# Fitting an antibody to the helices of FliT

How does an antibody hold a surface where oily side chains lie among charged ones? It has to cover the nonpolar patches while finding partners for any polar groups it cuts off from water. That is the problem posed by this mostly helical site on the flagellar protein FliT from Anaerovibrio.

Target sequence: MDGKHQLTERELWEKYMAVTKELLKFINEEDIDTFLDLVDQRQRLMEMLQDLPDHEYARSPEGVALRKSIEPIDMQIMHKARSWLNKSRRNNETVRGYDSFGLASSNMFNREY

Starting antibody Fv: VH: QVQLQESGPGLVKPSETLSLTCTVSGFSVELHDWHWVRQAPGKGLEWLGVIDFFGSTDYNTPFTSRLTISVDTSKNQFSLKLSSVTAADTAVYYCARQRSYALSHWGQGTLVTVSS VL: EIVLTQSPDFQSVTPKEKVTITCRASQSVGDSLHWYQQKPDQSPKLLIKHASELESGIPSRFSGSGSGTDFTLTINSLEAEDAATYYCQQDHSSPLTFGQGTKLEIK

All structures and binding outcomes here are computed predictions, and none has been measured in an experiment. Numbering runs sequentially along each chain. Antibody residues are marked heavy or light, and the others belong to FliT. Each variant is built from the incumbent, the best design so far, and compared with it.

## Variant 1

What happens with heavy G26T, F53S, S56Y and R99K? Heavy G26 hydrogen-bonds to K25 through its backbone, and heavy F53 rests against K15, V19, Q41 and L45. Heavy R99 forms a salt bridge with D31, while heavy S56 has no steady partner.

Predicted affinity is far lower, and no reliable pose emerges. Serine probably cannot fill the space left by the ring, though any of the replacements could contribute.

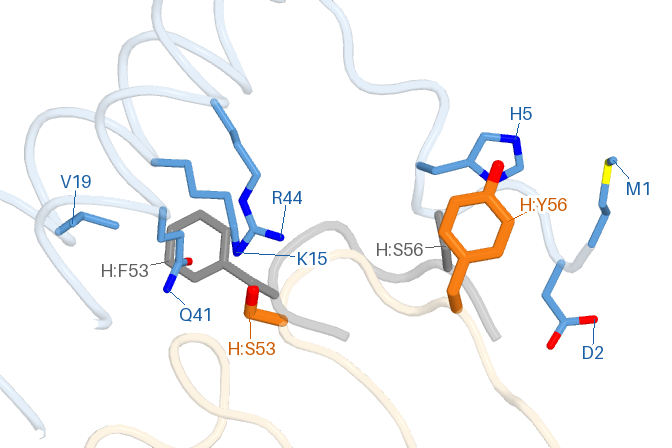
Heavy F53S and S56Y near target H5, K15, V19 and Q41, with old side chains gray, new ones orange and target residues blue. Throughout, dashed lines are the polar contacts of just the one model drawn; a bond that most other predictions lack is treated as absent in the text.

## Variant 2

How do heavy G55L and D58Y fare? In this stretch of CDR-H2, the glycine only grazes H5 and the aspartate makes no lasting contact.

The variant outperforms the start in silico and becomes the incumbent. The leucine packs against H5 and the tyrosine against D2. Between them, heavy S56 and T57 gain hydrogen bonds to the backbone of H5 and G3, although heavy L31 loses touch with K15. The larger side chains may help the loop engage FliT's N-terminus.

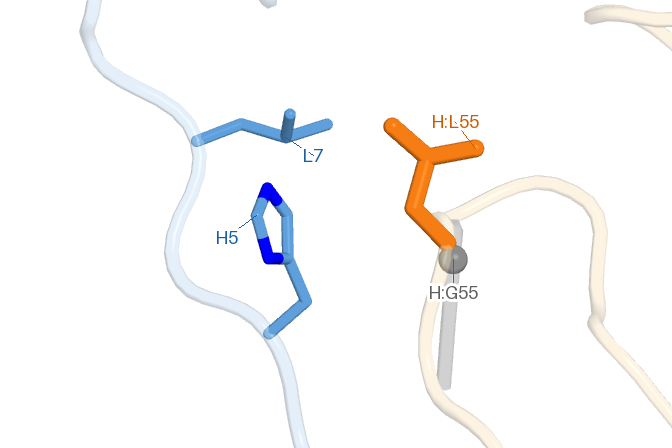
Heavy G55L beside target H5 and L7.

## Variant 3

What follows from heavy F53Y, S56D, T57Q and R99H? The phenylalanine lies against the helices, the serine and threonine bond to the N-terminal backbone, and the arginine pairs with D31.

This combination is predicted to bind far worse and cannot be placed with confidence. Tyrosine's hydroxyl may be hard to accommodate, and histidine lacks arginine's reach and dependable charge.

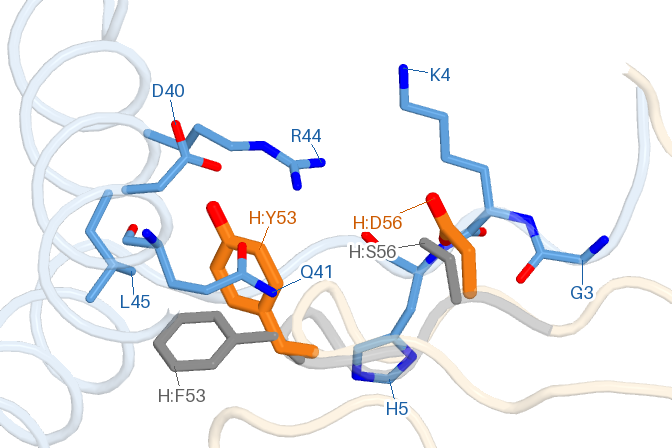
Heavy F53Y and S56D laid onto the incumbent's pose, near target K4, H5, Q41 and L45.

## Variant 4

What do heavy D33E and S104G do alongside light S32L and A51V? In the incumbent, heavy D33 only just reaches Q41, and the others have no steady contact.

Predicted affinity is higher, so all four replacements carry forward. Heavy E33 hydrogen-bonds to Q41, plausibly because glutamate is one carbon longer. The other new residues stay clear of FliT but may matter indirectly. Heavy S56 and Y58 lose their packing against K4 and D2, suggesting that it is dispensable.

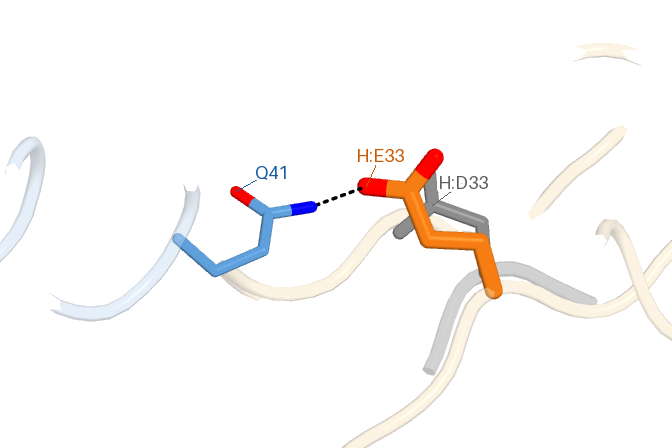
Heavy D33E beside target Q41.

## Variant 5

Where do heavy Y58D and G104S lead, together with light L32Y and S93N? None of the outgoing residues touches FliT consistently.

The variant underperforms by a wide margin in silico. The new residues make no steady contact either, and heavy R99 gains packing against T34, so the contacts do not explain the loss.

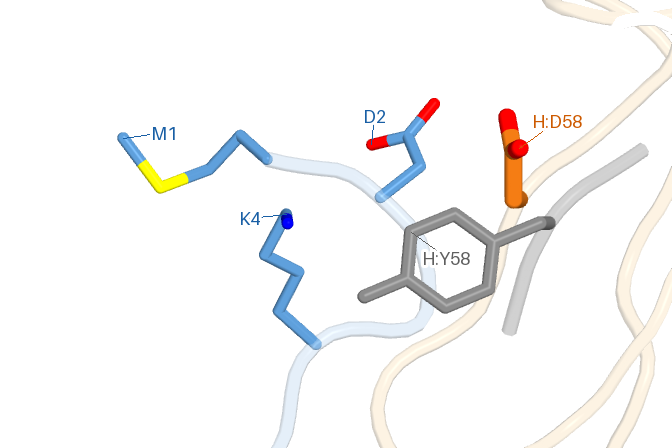
Heavy Y58D near target M1, D2 and K4.

## Variant 6

What comes of heavy F27I, S56A and T57V? The phenylalanine leans on F26, the serine brushes the N-terminal segment, and the threonine shares a backbone hydrogen bond with G3.

Binding is predicted to be much worse. The pose shifts, and although isoleucine still meets F26, the bond to G3 is gone. A branched side chain in place of a flat ring may seat CDR-H1 differently, but the CDR-H2 changes could equally be responsible.

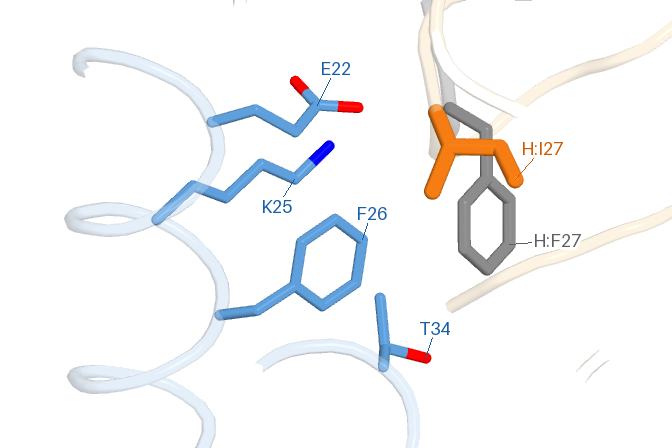
Heavy F27I among target E22, K25, F26 and T34.

## Variant 7

What if heavy E33D, L55G, Y58D and G104S restore the starting heavy chain? The glutamate bonds to Q41 and the leucine rests on H5, while the other two lack steady partners.

Predicted affinity falls far below the incumbent's. Aspartate scarcely reaches Q41, and glycine gives up H5. These losses may outweigh the contacts regained, heavy S28 with E22 and heavy R99 with T34.

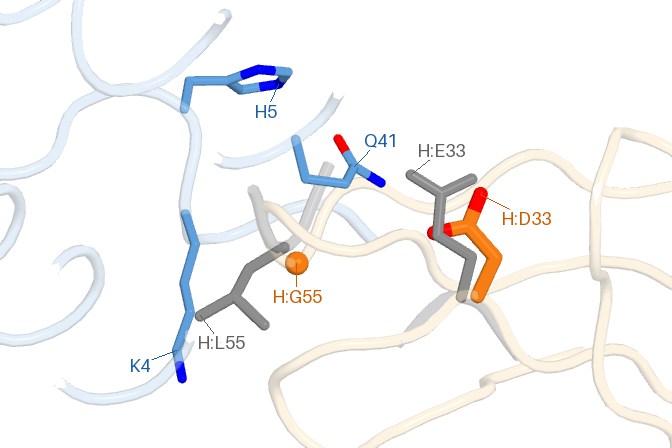
Heavy E33D and L55G with target K4, H5 and Q41.

## Variant 8

How does the design respond to heavy G26Y, F53N and R99D with light K49H? The glycine bonds to K25 and the phenylalanine covers V19 and L45. The arginine and lysine form salt bridges with target D31 and D33, respectively.

It underperforms severely in silico, with no dependable pose. Likely causes include an acid facing FliT's aspartates and a polar amide over its nonpolar patch.

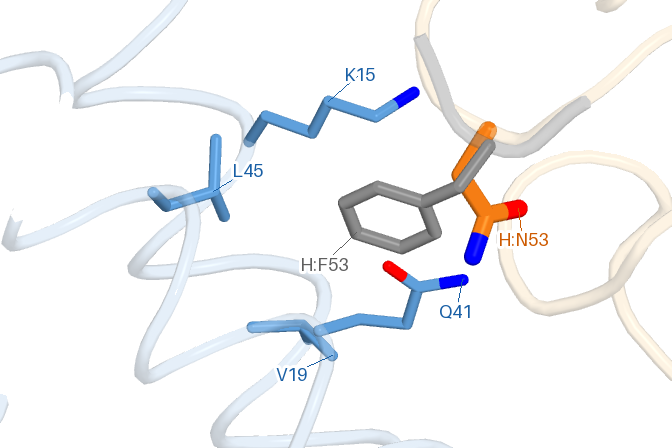
Heavy F53N laid onto the incumbent's pose, among target K15, V19, Q41 and L45.

## Variant 9

What is the effect of heavy L31N, F53M, F54Q and L55T? Heavy L31 touches K15, A18, V19 and E22. The phenylalanines extend that coverage to R44, L45 and M48, and heavy L55 meets H5.

The variant is predicted to bind far worse, and its placement is uncertain. Smaller or more polar side chains probably bury too little of the helical face.

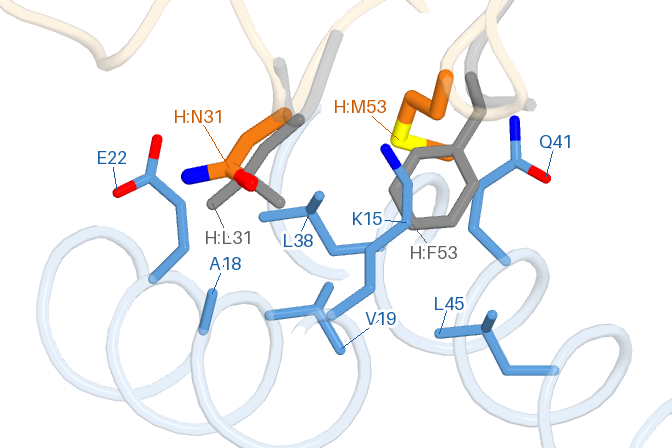
Heavy F53M and L31N overlaid on the incumbent's pose, near target A18, V19, E22 and L45.

## Variant 10

What about heavy L31V, H32Q, L55G and S56H? Heavy L31 sits against the helix bearing V19, and heavy H32 bonds to E22 and touches L38. Heavy L55 and, more faintly, heavy S56 meet H5.

Predicted affinity is much lower. The antibody adopts a different pose, with the valine against W13 and H55, the glutamine at Q50 and the new histidine at E71. The move suggests that the replaced residues help to specify the original site.

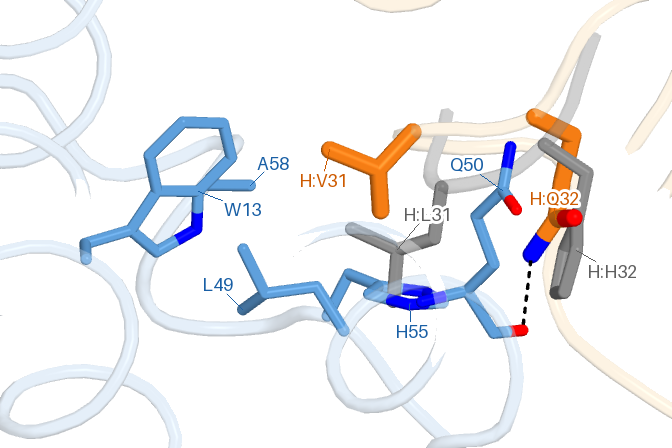
Heavy L31V and H32Q near target W13, Q50 and H55, with the incumbent laid onto the new pose.

## Variant 11

How do heavy F27R, L31H, F53L and L55S compare? The outgoing side chains are all nonpolar, and their partners include F26, V19, L45 and H5.

They greatly underperform the incumbent in silico, leaving no trustworthy pose. Much of the oily surface becomes polar or charged, which probably suits FliT's hydrophobic patches poorly.

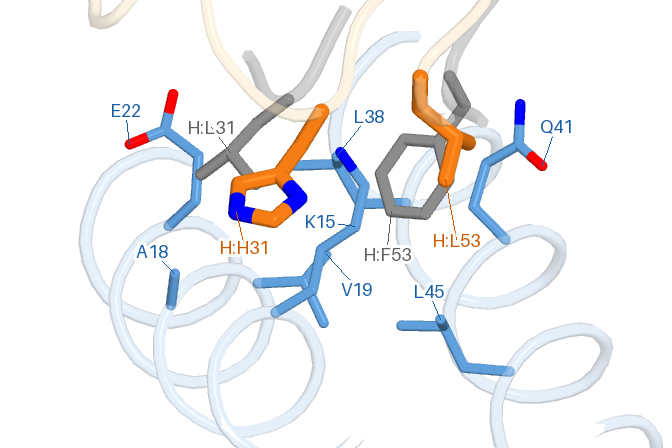
Heavy L31H and F53L laid onto the incumbent's pose, near target K15, V19, L38 and L45.

## Variant 12

What results from heavy W34I, S56K and Y101R? The serine skims G3, K4 and H5, and neither aromatic residue has a steady contact.

This variant is predicted to bind better and becomes the incumbent. None of the new side chains holds FliT directly, but heavy V2 and H32 now pack against F26, and heavy R97 gains a salt bridge with D31. The loops may settle differently, or the added positive charge may suit the acidic part of the site.

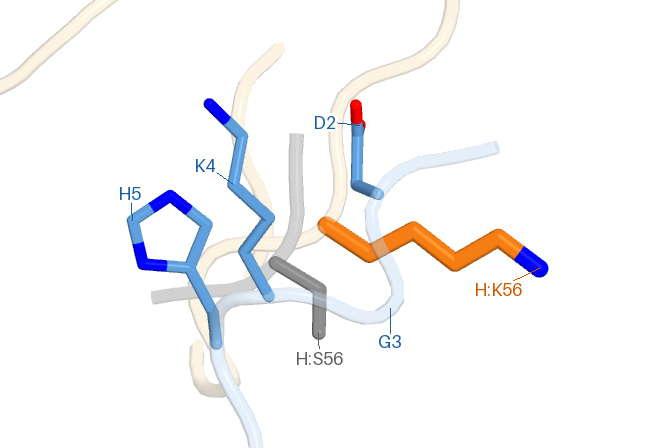
Heavy S56K near target D2, G3, K4 and H5.

## Variant 13

What do heavy H32N, E33N and R99G bring, along with light E53T? The histidine contacts E22, F26 and L38, heavy E33 bonds to Q41, and the arginine bridges target D31 and D33. Light E53 has no regular partner.

Predicted affinity drops sharply, and no convincing pose is found. Shortening side chains across the interface likely removes hydrogen bonds and charge pairing together.

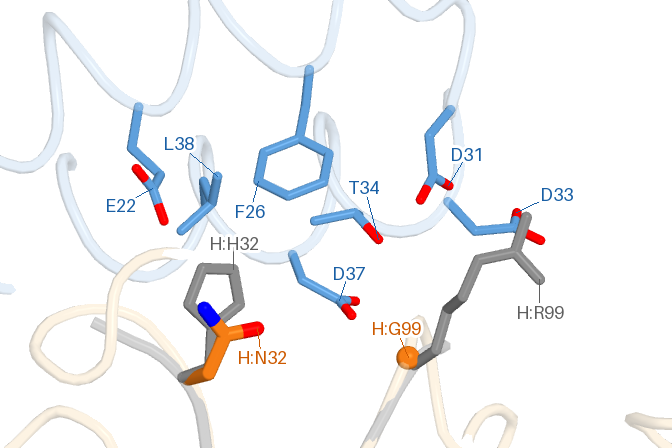
Heavy H32N and R99G overlaid on the incumbent's pose, near target E22, F26, D31 and D33.

## Variant 14

How do heavy K56H, Q98E and R99G play out? The lysine has no steady contact, the glutamine grazes D37, and the arginine pairs with target D31 and D33.

The result is predicted to bind far worse. In a shifted pose, the histidine meets G3 and the glutamate pairs with R111, while the glycine only brushes D37 and heavy V2 leaves F26. The new salt bridge apparently cannot make up for those lost.

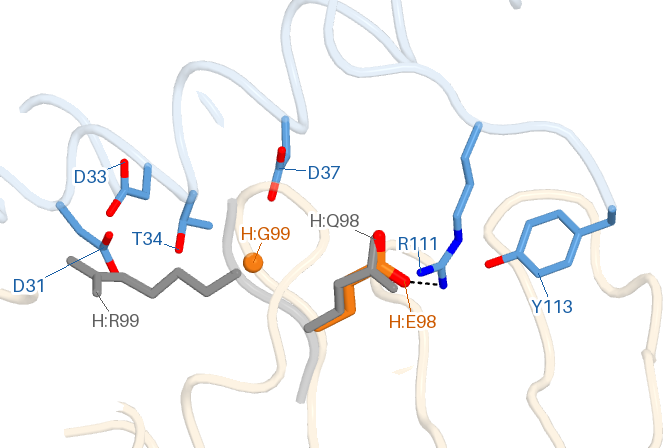
Heavy R99G and Q98E with target D31, D33, D37 and R111.

## Variant 15

What happens under heavy F54L and R99S? The phenylalanine spans R44, L45 and M48, and the arginine holds target D31 and D33.

The variant underperforms in silico. Leucine keeps only M48, and serine forms no salt bridge. Heavy E33 also loses Q41 and heavy F53 loses V19, despite new contacts nearby. Reduced packing and lost charge pairing probably both contribute.

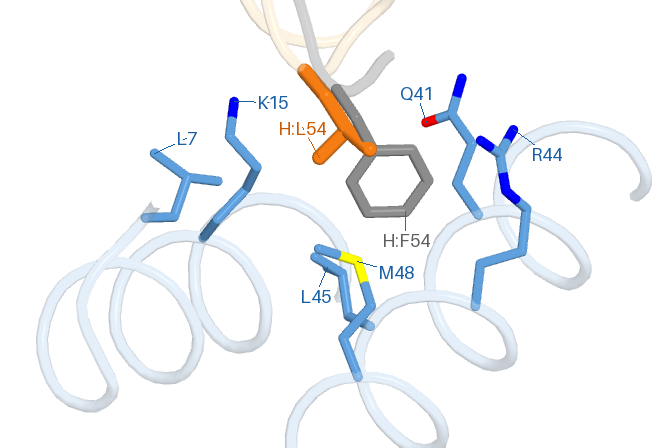
Heavy F54L near target R44, L45 and M48.

## The resulting design

Variant 12 is the overall best and is predicted to bind far better than the start. It carries heavy D33E, W34I, G55L, S56K, D58Y, Y101R and S104G, with light S32L and A51V.

Final sequences: VH: QVQLQESGPGLVKPSETLSLTCTVSGFSVELHEIHWVRQAPGKGLEWLGVIDFFLKTYYNTPFTSRLTISVDTSKNQFSLKLSSVTAADTAVYYCARQRSRALGHWGQGTLVTVSS VL: EIVLTQSPDFQSVTPKEKVTITCRASQSVGDLLHWYQQKPDQSPKLLIKHVSELESGIPSRFSGSGSGTDFTLTINSLEAEDAATYYCQQDHSSPLTFGQGTKLEIK

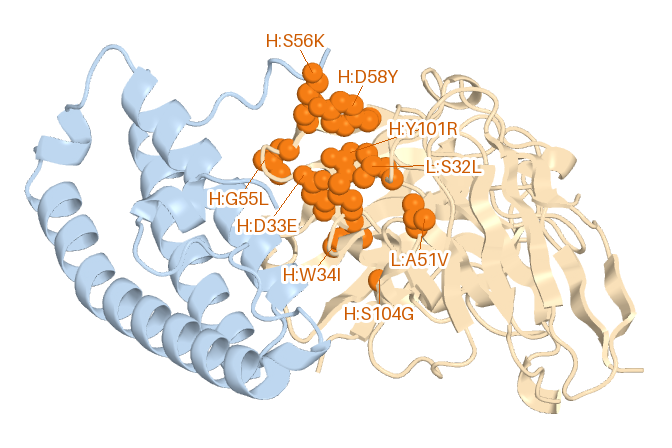
The final complex, with FliT pale blue, the antibody pale orange and side chains that differ from the start as orange spheres.

## What does FliT want from a binder?

The predictions favor nonpolar cover for the helices: leucine at heavy 31 against A18 and V19, and phenylalanines at heavy 27, 53 and 54 against F26, V19, L45 and M48. Beside these, they favor polar side chains with enough reach, namely histidine at heavy 32 for E22 and glutamate at heavy 33 for Q41. Target D31 and D33 are best met by positive charge, supplied by heavy R97, heavy R99 and light K49.

The changes to avoid are shrinking the hydrophobic residues, making them polar and removing that positive charge. Every variant that replaces heavy L31, F53 or R99 is predicted to bind worse, though no replacement is tested alone. Positions without steady contacts also deserve care, since changing them can move predicted affinity in either direction.